Q: The target is a bacterial demethylmenaquinone methyltransferase, also called 2-methoxy-6-polyprenyl-1,4-benzoquinol methylase: MASTEKIQADFDRLAVLSTEEWNHNDYYHSFLLKHVPAQCDQALDIGCGTGGFSRLLAQRAQHVLALDLSPQMICLAQERSRRFSHLEYQTADVLKYELPTTHFDCVVSIATLHHLPFAEMLSRMKEALKVGGTLLVLDLFRAESLSDFLWSIPAFPWNLALRLWKQHRLRPPHEVRQAWAEHGRTDVYLTLAQVRQSCKKVLPGAHITRHLLWRYSIVWTKPT

The starting design is a 63-residue minibinder: FSFAEFLEFLARRGDPLGRFLVAYLAFAILFFYDDGDHPPDFPPAVSDGDLERIREILRRLPR

A model of the two together, with the target as the first chain:
């Protein structure tokens, strides 16, 4: 299991190498955004990276708090978000961060929870939400079932098509690829079954969707 | 299953469709993971050991 210090160093390195590139998480921004409440006062983005989704949240929410472990990612996010005065970034380890309870109308985490204790983080996100608030997650999952492997057949060409269309290359630059490889060697992903099992317990009634590009989403509204 | 185990299962079938799928999926995985091609858009959690198993599977395909 990767240490917090390693994860921070990996993303600091990736931030320095950043070229403002679209990535395949961004493909799902429109899906996530349609579940963000139209009337949103307080929003939280856990693991915000360079702030791509945080800026989308800022267009709907009166206040956005965006947290990331990497100071370098936060630095880039702030530079790219100067026009959003109500979007606040903080470098934080979310496990140690004191989240206010019953405070947010929307809590989002993209490509982050696989670095964290999953059930614990879902519980903390749930506690931070107001009644009627929305919890959103998008993350990668580990293929294990026949269905998961069969979905990979169309996923590979589509993923590549998006590389060409949105990133204008078949492969990232070598240094970027190397940085991701060194980061990814210690990543551990849940299977879709494990995600469903944790959500059944922590987020009863959550909508869990498998997406083509080896990702799942969680959409949950905190009941009365 | 892992991807490597799934590909081994397909390879043992010996039929032309199975061989095509093994070659296709093995090549796709190796292309995405070649020299650290682990961007956030790839299929997750194929270990270095699994990659080596996949290379071996591809090498052993008939013809």

How does it sit?

A: All structures and binding effects here are computational predictions, not measurements. The binder's first helix lies against target Leu146 and Phe149, and its second covers target Ile153 and Phe156. The following loop, including Pro40 to Ala45, reaches target Trp180, Tyr189 and Trp214. This design is the parent sequence until another outranks it.

Q: What happens with Phe1→Glu, Asp41→Gln and Pro44→Ile?

A: The design ranks lower. The binder's first residue loses its backbone hydrogen bond to target Glu144 and most of its contact with Phe149. Gln41 gives up bonds to target His24, Asn159 and Arg163. Pro44 nestles among target Leu140, Phe141, Tyr189 and Trp214, whereas isoleucine keeps only Trp214.

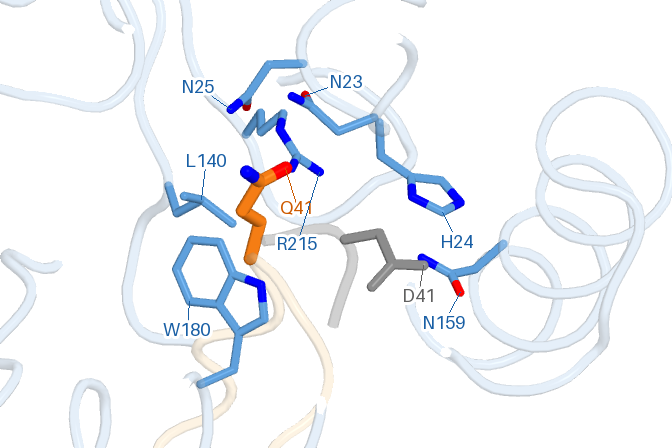
Asp41→Gln near target His24 and Asn159, with the old side chain gray, the new one orange and target residues blue. Throughout, dashed lines are the polar contacts of just the one model drawn; only those that persist from model to model count as bonds in the text.

Q: And Phe1→Lys, Ile29→Gln and Pro44→Val?

A: The modelled interaction gets weaker. Lys1 loses the bond to target Glu144, Gln29 in the second helix only grazes target Phe156, and Val44 leaves proline's largely aromatic niche. Reduced nonpolar packing is a plausible cause.

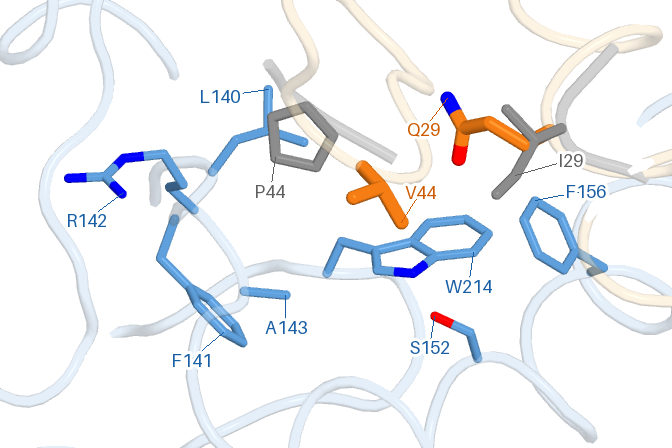
Pro44→Val and Ile29→Gln with target Phe141, Phe156 and Trp214.

Q: What about Tyr24→Arg, Asp35→Phe and Phe42→Glu?

A: This scores far below the parent sequence, and the binder cannot be placed reliably. In the parent, Tyr24 rests on target Ile153 and hydrogen-bonds to its backbone, while binder Asp35 and Phe42 hardly meet the target. New charges near nonpolar surfaces may be costly, but there are no dependable contacts to check.

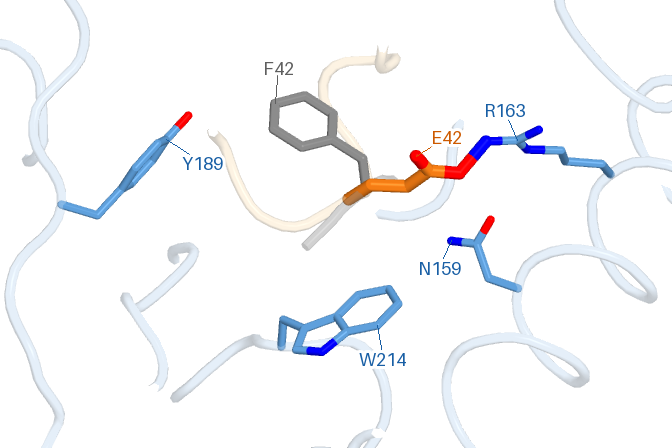
Phe42→Glu with target Tyr189 and Trp214.

Q: How do Ile29→Tyr, Asp41→Tyr and Phe42→Met fare?

A: They rank about level, so the parent sequence stays. Tyr29 still covers target Phe156, now joined by binder Met42. Tyr41 trades the salt bridge with target Arg163 for packing against Gln167, Pro172 and Trp180, perhaps an even exchange.

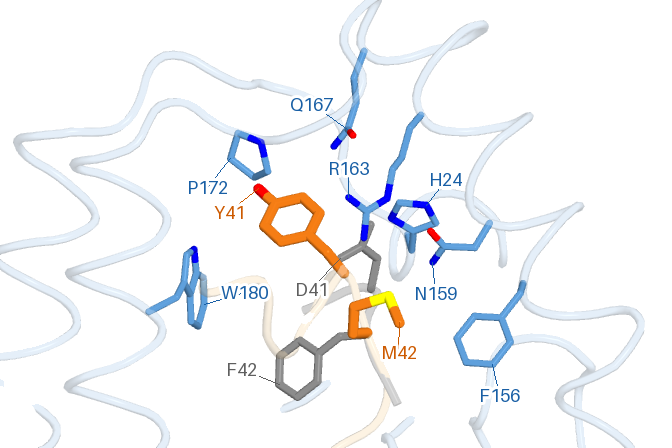
Asp41→Tyr and Phe42→Met near target Phe156, Arg163 and Trp180.

Q: What do Phe6→Ile, Leu21→Ser and Asp48→Leu do?

A: Together they are expected to hurt. Ile6 still meets target Leu146 and Phe149, but small, polar Ser21 no longer reaches target Ile153. In the third helix, Leu48 cannot keep the salt bridge to target Arg185. Binder Phe1 also loses its hold.

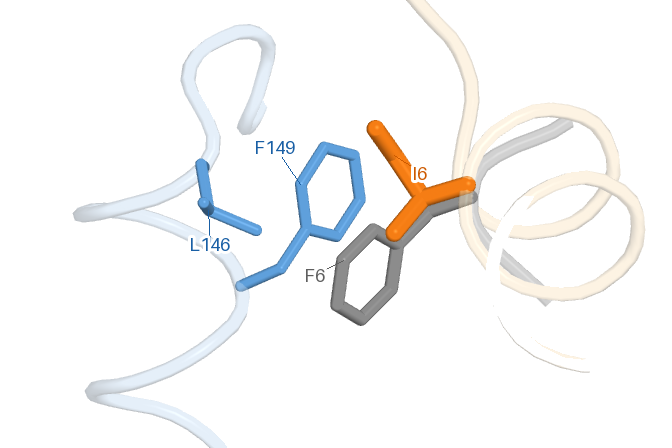
Phe6→Ile beside target Leu146 and Phe149.

Q: And Asp37→Thr, His38→Arg and Asp41→Pro, all in the loop?

A: Predicted binding is essentially unchanged. Both aspartates' salt bridges to target Arg163 disappear, suggesting they are replaceable. Residue 38 shifts from target Ala181 to a hydrogen bond with the Gly184 backbone, and Pro41 lies against target Asn23, His24, Asn25 and Arg215.

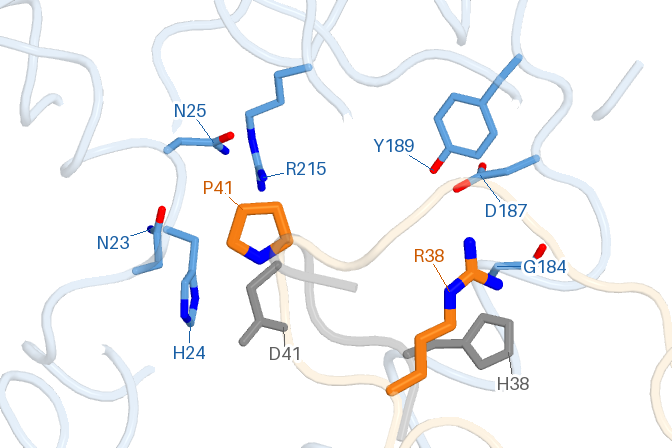
Asp41→Pro and His38→Arg with target His24, Gly184 and Arg215.

Q: What comes of Ile29→Asn, Gly36→Phe and Pro40→Ile?

A: The design is predicted to bind more weakly. Ile40 preserves proline's contacts and Phe36 gains packing on target Arg171 and Arg177, but binder Asp37 and His38 lose packing nearby. Asn29 nearly leaves target Phe156, whose ring probably suits a polar amide poorly.

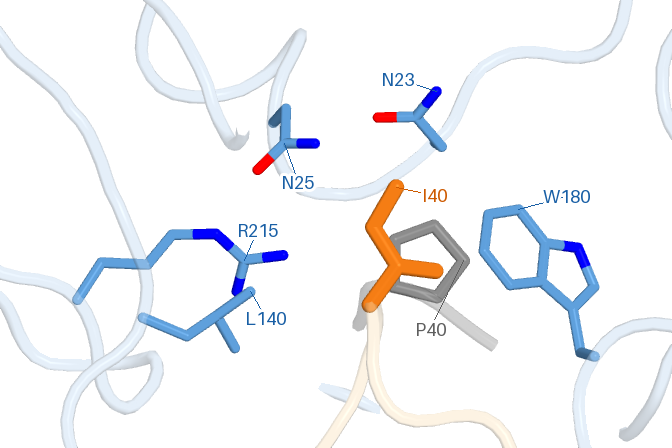
Pro40→Ile near target Asn23, Trp180 and Arg215.

Q: How about Phe3→Asp, Leu25→Thr and Ile29→Gln?

A: It scores below the parent sequence. Phe3 in the first helix covers target Ala143, Phe149 and Ser152, whereas aspartate makes no lasting contact. Thr25 exchanges target Ile153 and Phe156 for Phe149. Gln29 does reach target Phe156 here, but both helices now offer less hydrophobic surface, which likely matters.

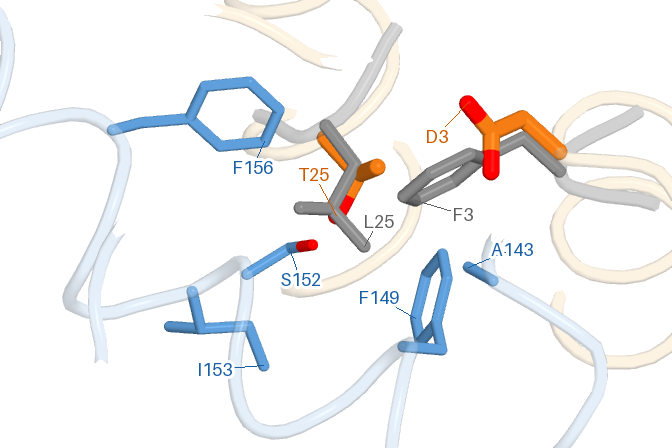
Leu25→Thr and Phe3→Asp with target Phe149, Ile153 and Phe156.

Q: And Phe3→Tyr, Asp37→Met and Pro40→Gln?

A: The ranking hardly moves. Tyr3 keeps a ring on target Ala143 and Phe149 and adds hydrogen bonds to Ser152 and Trp214. Gln40 adds a backbone hydrogen bond to target His24, while Met37 drops the salt bridge to target Arg163. These changes may offset one another.

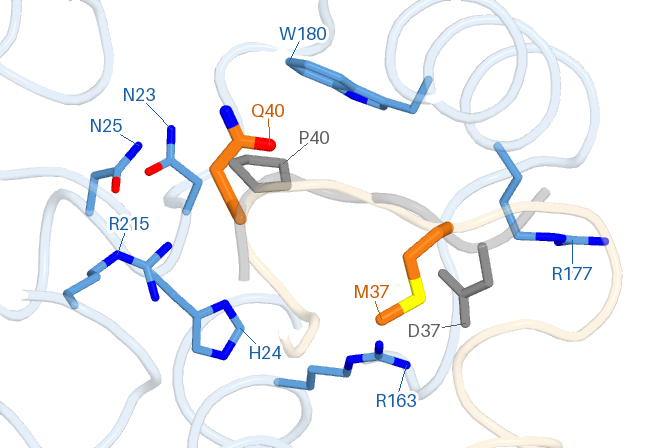
Pro40→Gln and Asp37→Met near target His24, Arg163 and Trp180.

Q: What about Asp41→Met, Pro44→Ala and Asp48→Val?

A: The design scores about level with the parent sequence. Met41 and Val48 lose the salt bridges to target Arg163 and Arg185, and little Ala44 retains only target Tyr189. The contacts do not explain why these losses are tolerated.

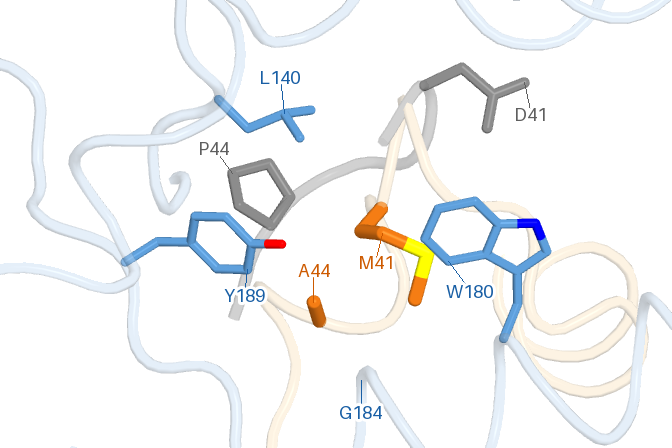
Asp41→Met and Pro44→Ala near target Leu140 and Tyr189, with the old binder overlaid on the new pose.

Q: Where do Phe32→Trp, Pro43→Lys and Ala45→Tyr land?

A: They rank lower. Trp32 adds target Arg171 to its contacts, and Tyr45 adds target Tyr189. However, Lys43 loses proline's snug fit against target Phe156 and Trp214, and binder Asp41 loses bonds to target Asn159 and Arg163. A flexible, charged residue may sit poorly between those rings.

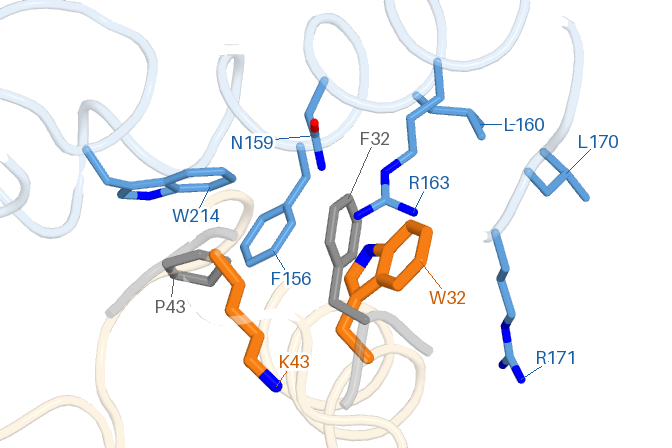
Phe32→Trp and Pro43→Lys with target Phe156, Arg171 and Trp214.

Q: And Phe6→Val, Tyr24→Met and Ala45→Trp?

A: The modelled interaction holds steady. Val6 keeps target Leu146 and Phe149, while Met24 lets go of target Ile153. Bulky Trp45 may compensate, reaching beyond target Arg142 to Ala143, Phe149 and Trp214 and hydrogen-bonding to the Phe141 backbone.

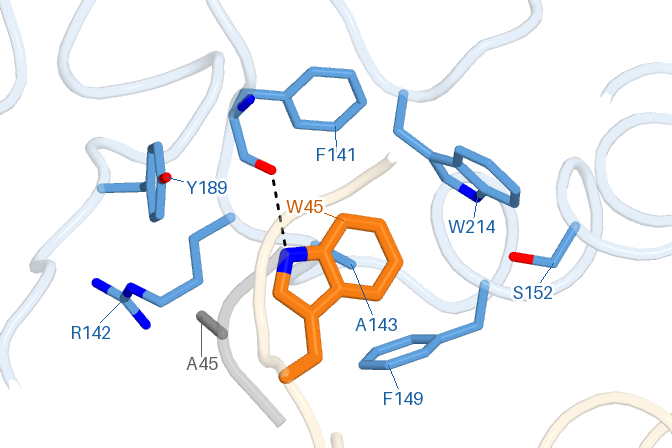
Ala45→Trp among target Phe141, Arg142, Phe149 and Trp214.

Q: What happens with Phe1→His, Phe3→Val and Phe6→Met?

A: Predicted binding weakens. Met6 keeps its predecessor's contacts and adds target Ser145, but His1 only brushes the surface, and Val3 retains just target Phe149. Removing the phenylalanines together probably leaves this patch less well covered.

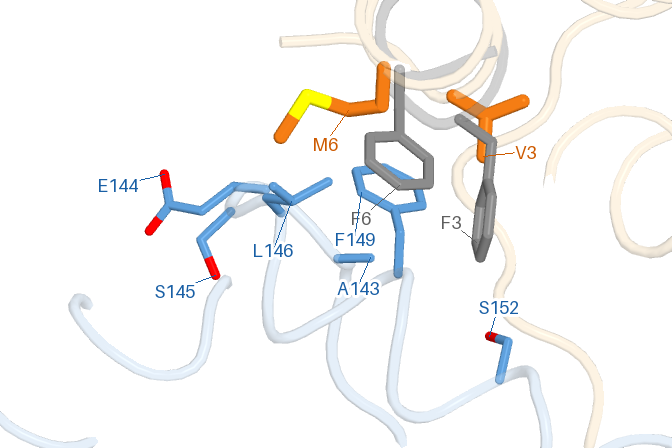
Phe6→Met and Phe3→Val near target Ala143, Leu146 and Phe149.

Q: How do Ala28→Trp, Asp37→Leu and His38→Tyr fare?

A: This design ranks higher and becomes the parent sequence. In the second helix, Ala28 touches only target Phe156, while tryptophan's broad ring also covers Pro157 and Leu160. Tyr38 keeps target Ala181 and adds Trp180, and Leu37 gives up the salt bridge to target Arg163. Wider nonpolar packing may explain the gain, though no mutation is tested alone.

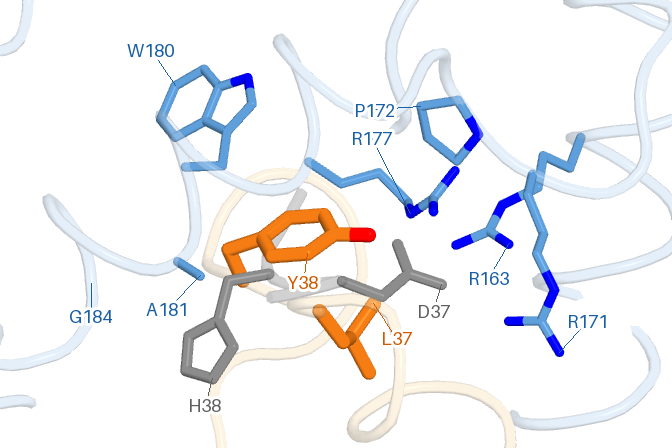
His38→Tyr and Asp37→Leu with target Arg163, Trp180 and Ala181.

Q: On that parent, what do Phe1→Met, Phe32→Leu and Asp35→Leu do?

A: They score about the same and are not kept. Met1 holds target Phe149 but loses the Glu144 bond. Phe32 in this parent touches target Phe156, Asn159, Leu160 and Arg163, whereas leucine keeps only Phe156. Leu35 swaps bonds to target Arg171 and Arg177 for nonpolar contact with Leu170, while binder Asp34 replaces Phe31 at target Arg171.

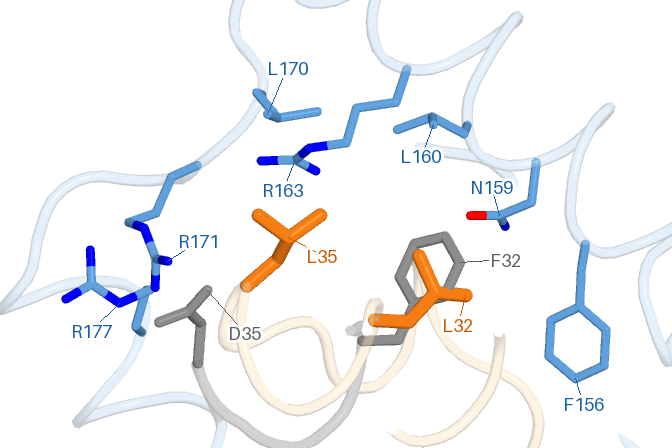
Asp35→Leu and Phe32→Leu near target Phe156, Leu170 and Arg171.

Q: And Phe32→Met, Asp35→Leu and Ala45→Gly?

A: The design is predicted to bind more tightly and becomes the parent sequence. Leu35 again leaves the arginines for target Leu170, and flexible Met32 keeps target Phe156 and Asn159. Binder Asp41 regains its backbone hydrogen bond to target Asn159. Gly45, like alanine, only skims target Arg142. The previous design also has Leu35, so the difference may lie in Met32, Gly45 or keeping Phe1.

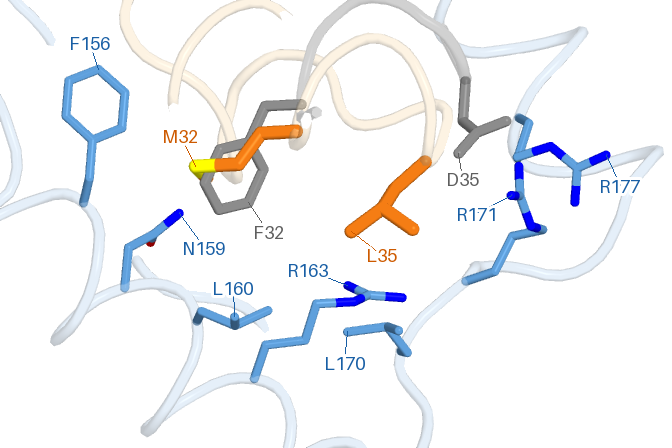
Phe32→Met and Asp35→Leu near target Phe156, Asn159 and Leu170.

Q: Which design ranks highest overall?

A: The one carrying Ala28→Trp, Phe32→Met, Asp35→Leu, Asp37→Leu, His38→Tyr and Ala45→Gly. It ranks far above the start, with a confidently predicted interface.

Its sequence is: FSFAEFLEFLARRGDPLGRFLVAYLAFWILFMYDLGLYPPDFPPGVSDGDLERIREILRRLPR

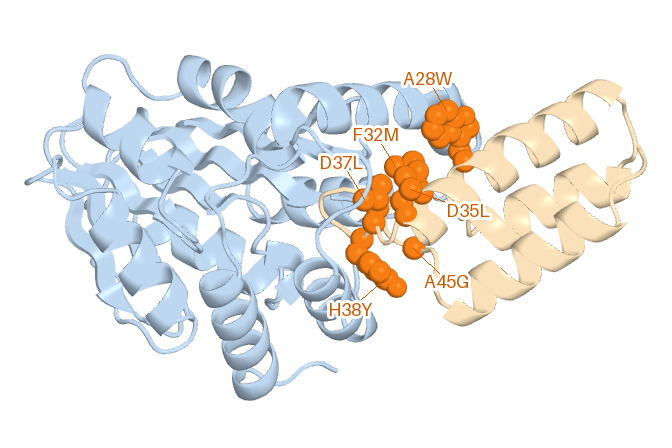
The whole final complex, with the target pale blue, the binder pale orange and side chains that differ from the start as orange spheres.

Q: What does this target want from a binder?

A: The predictions favor broad hydrophobic cover of the target helix from Leu146 to Leu160. On the binder, that means nonpolar residues at 1 and 6, an aromatic ring at 3, and a second helix presenting Leu21, Tyr24, Leu25, Trp28, Ile29 and Met32, with Leu35 reaching target Leu170. In the loop, they favor Tyr38 against target Trp180 and Pro43 between target Phe156 and Trp214. Binder Pro44 packs widely, although a design with alanine there holds level, and the salt bridges from binder positions 37 and 41 appear dispensable.

The predictions disfavor designs with charged or small polar residues at binder positions 1, 3, 21, 25, 29 and 43, and especially the combination of Arg24, Phe35 and Glu42. Because the mutations come in groups, each single-position preference remains an inference.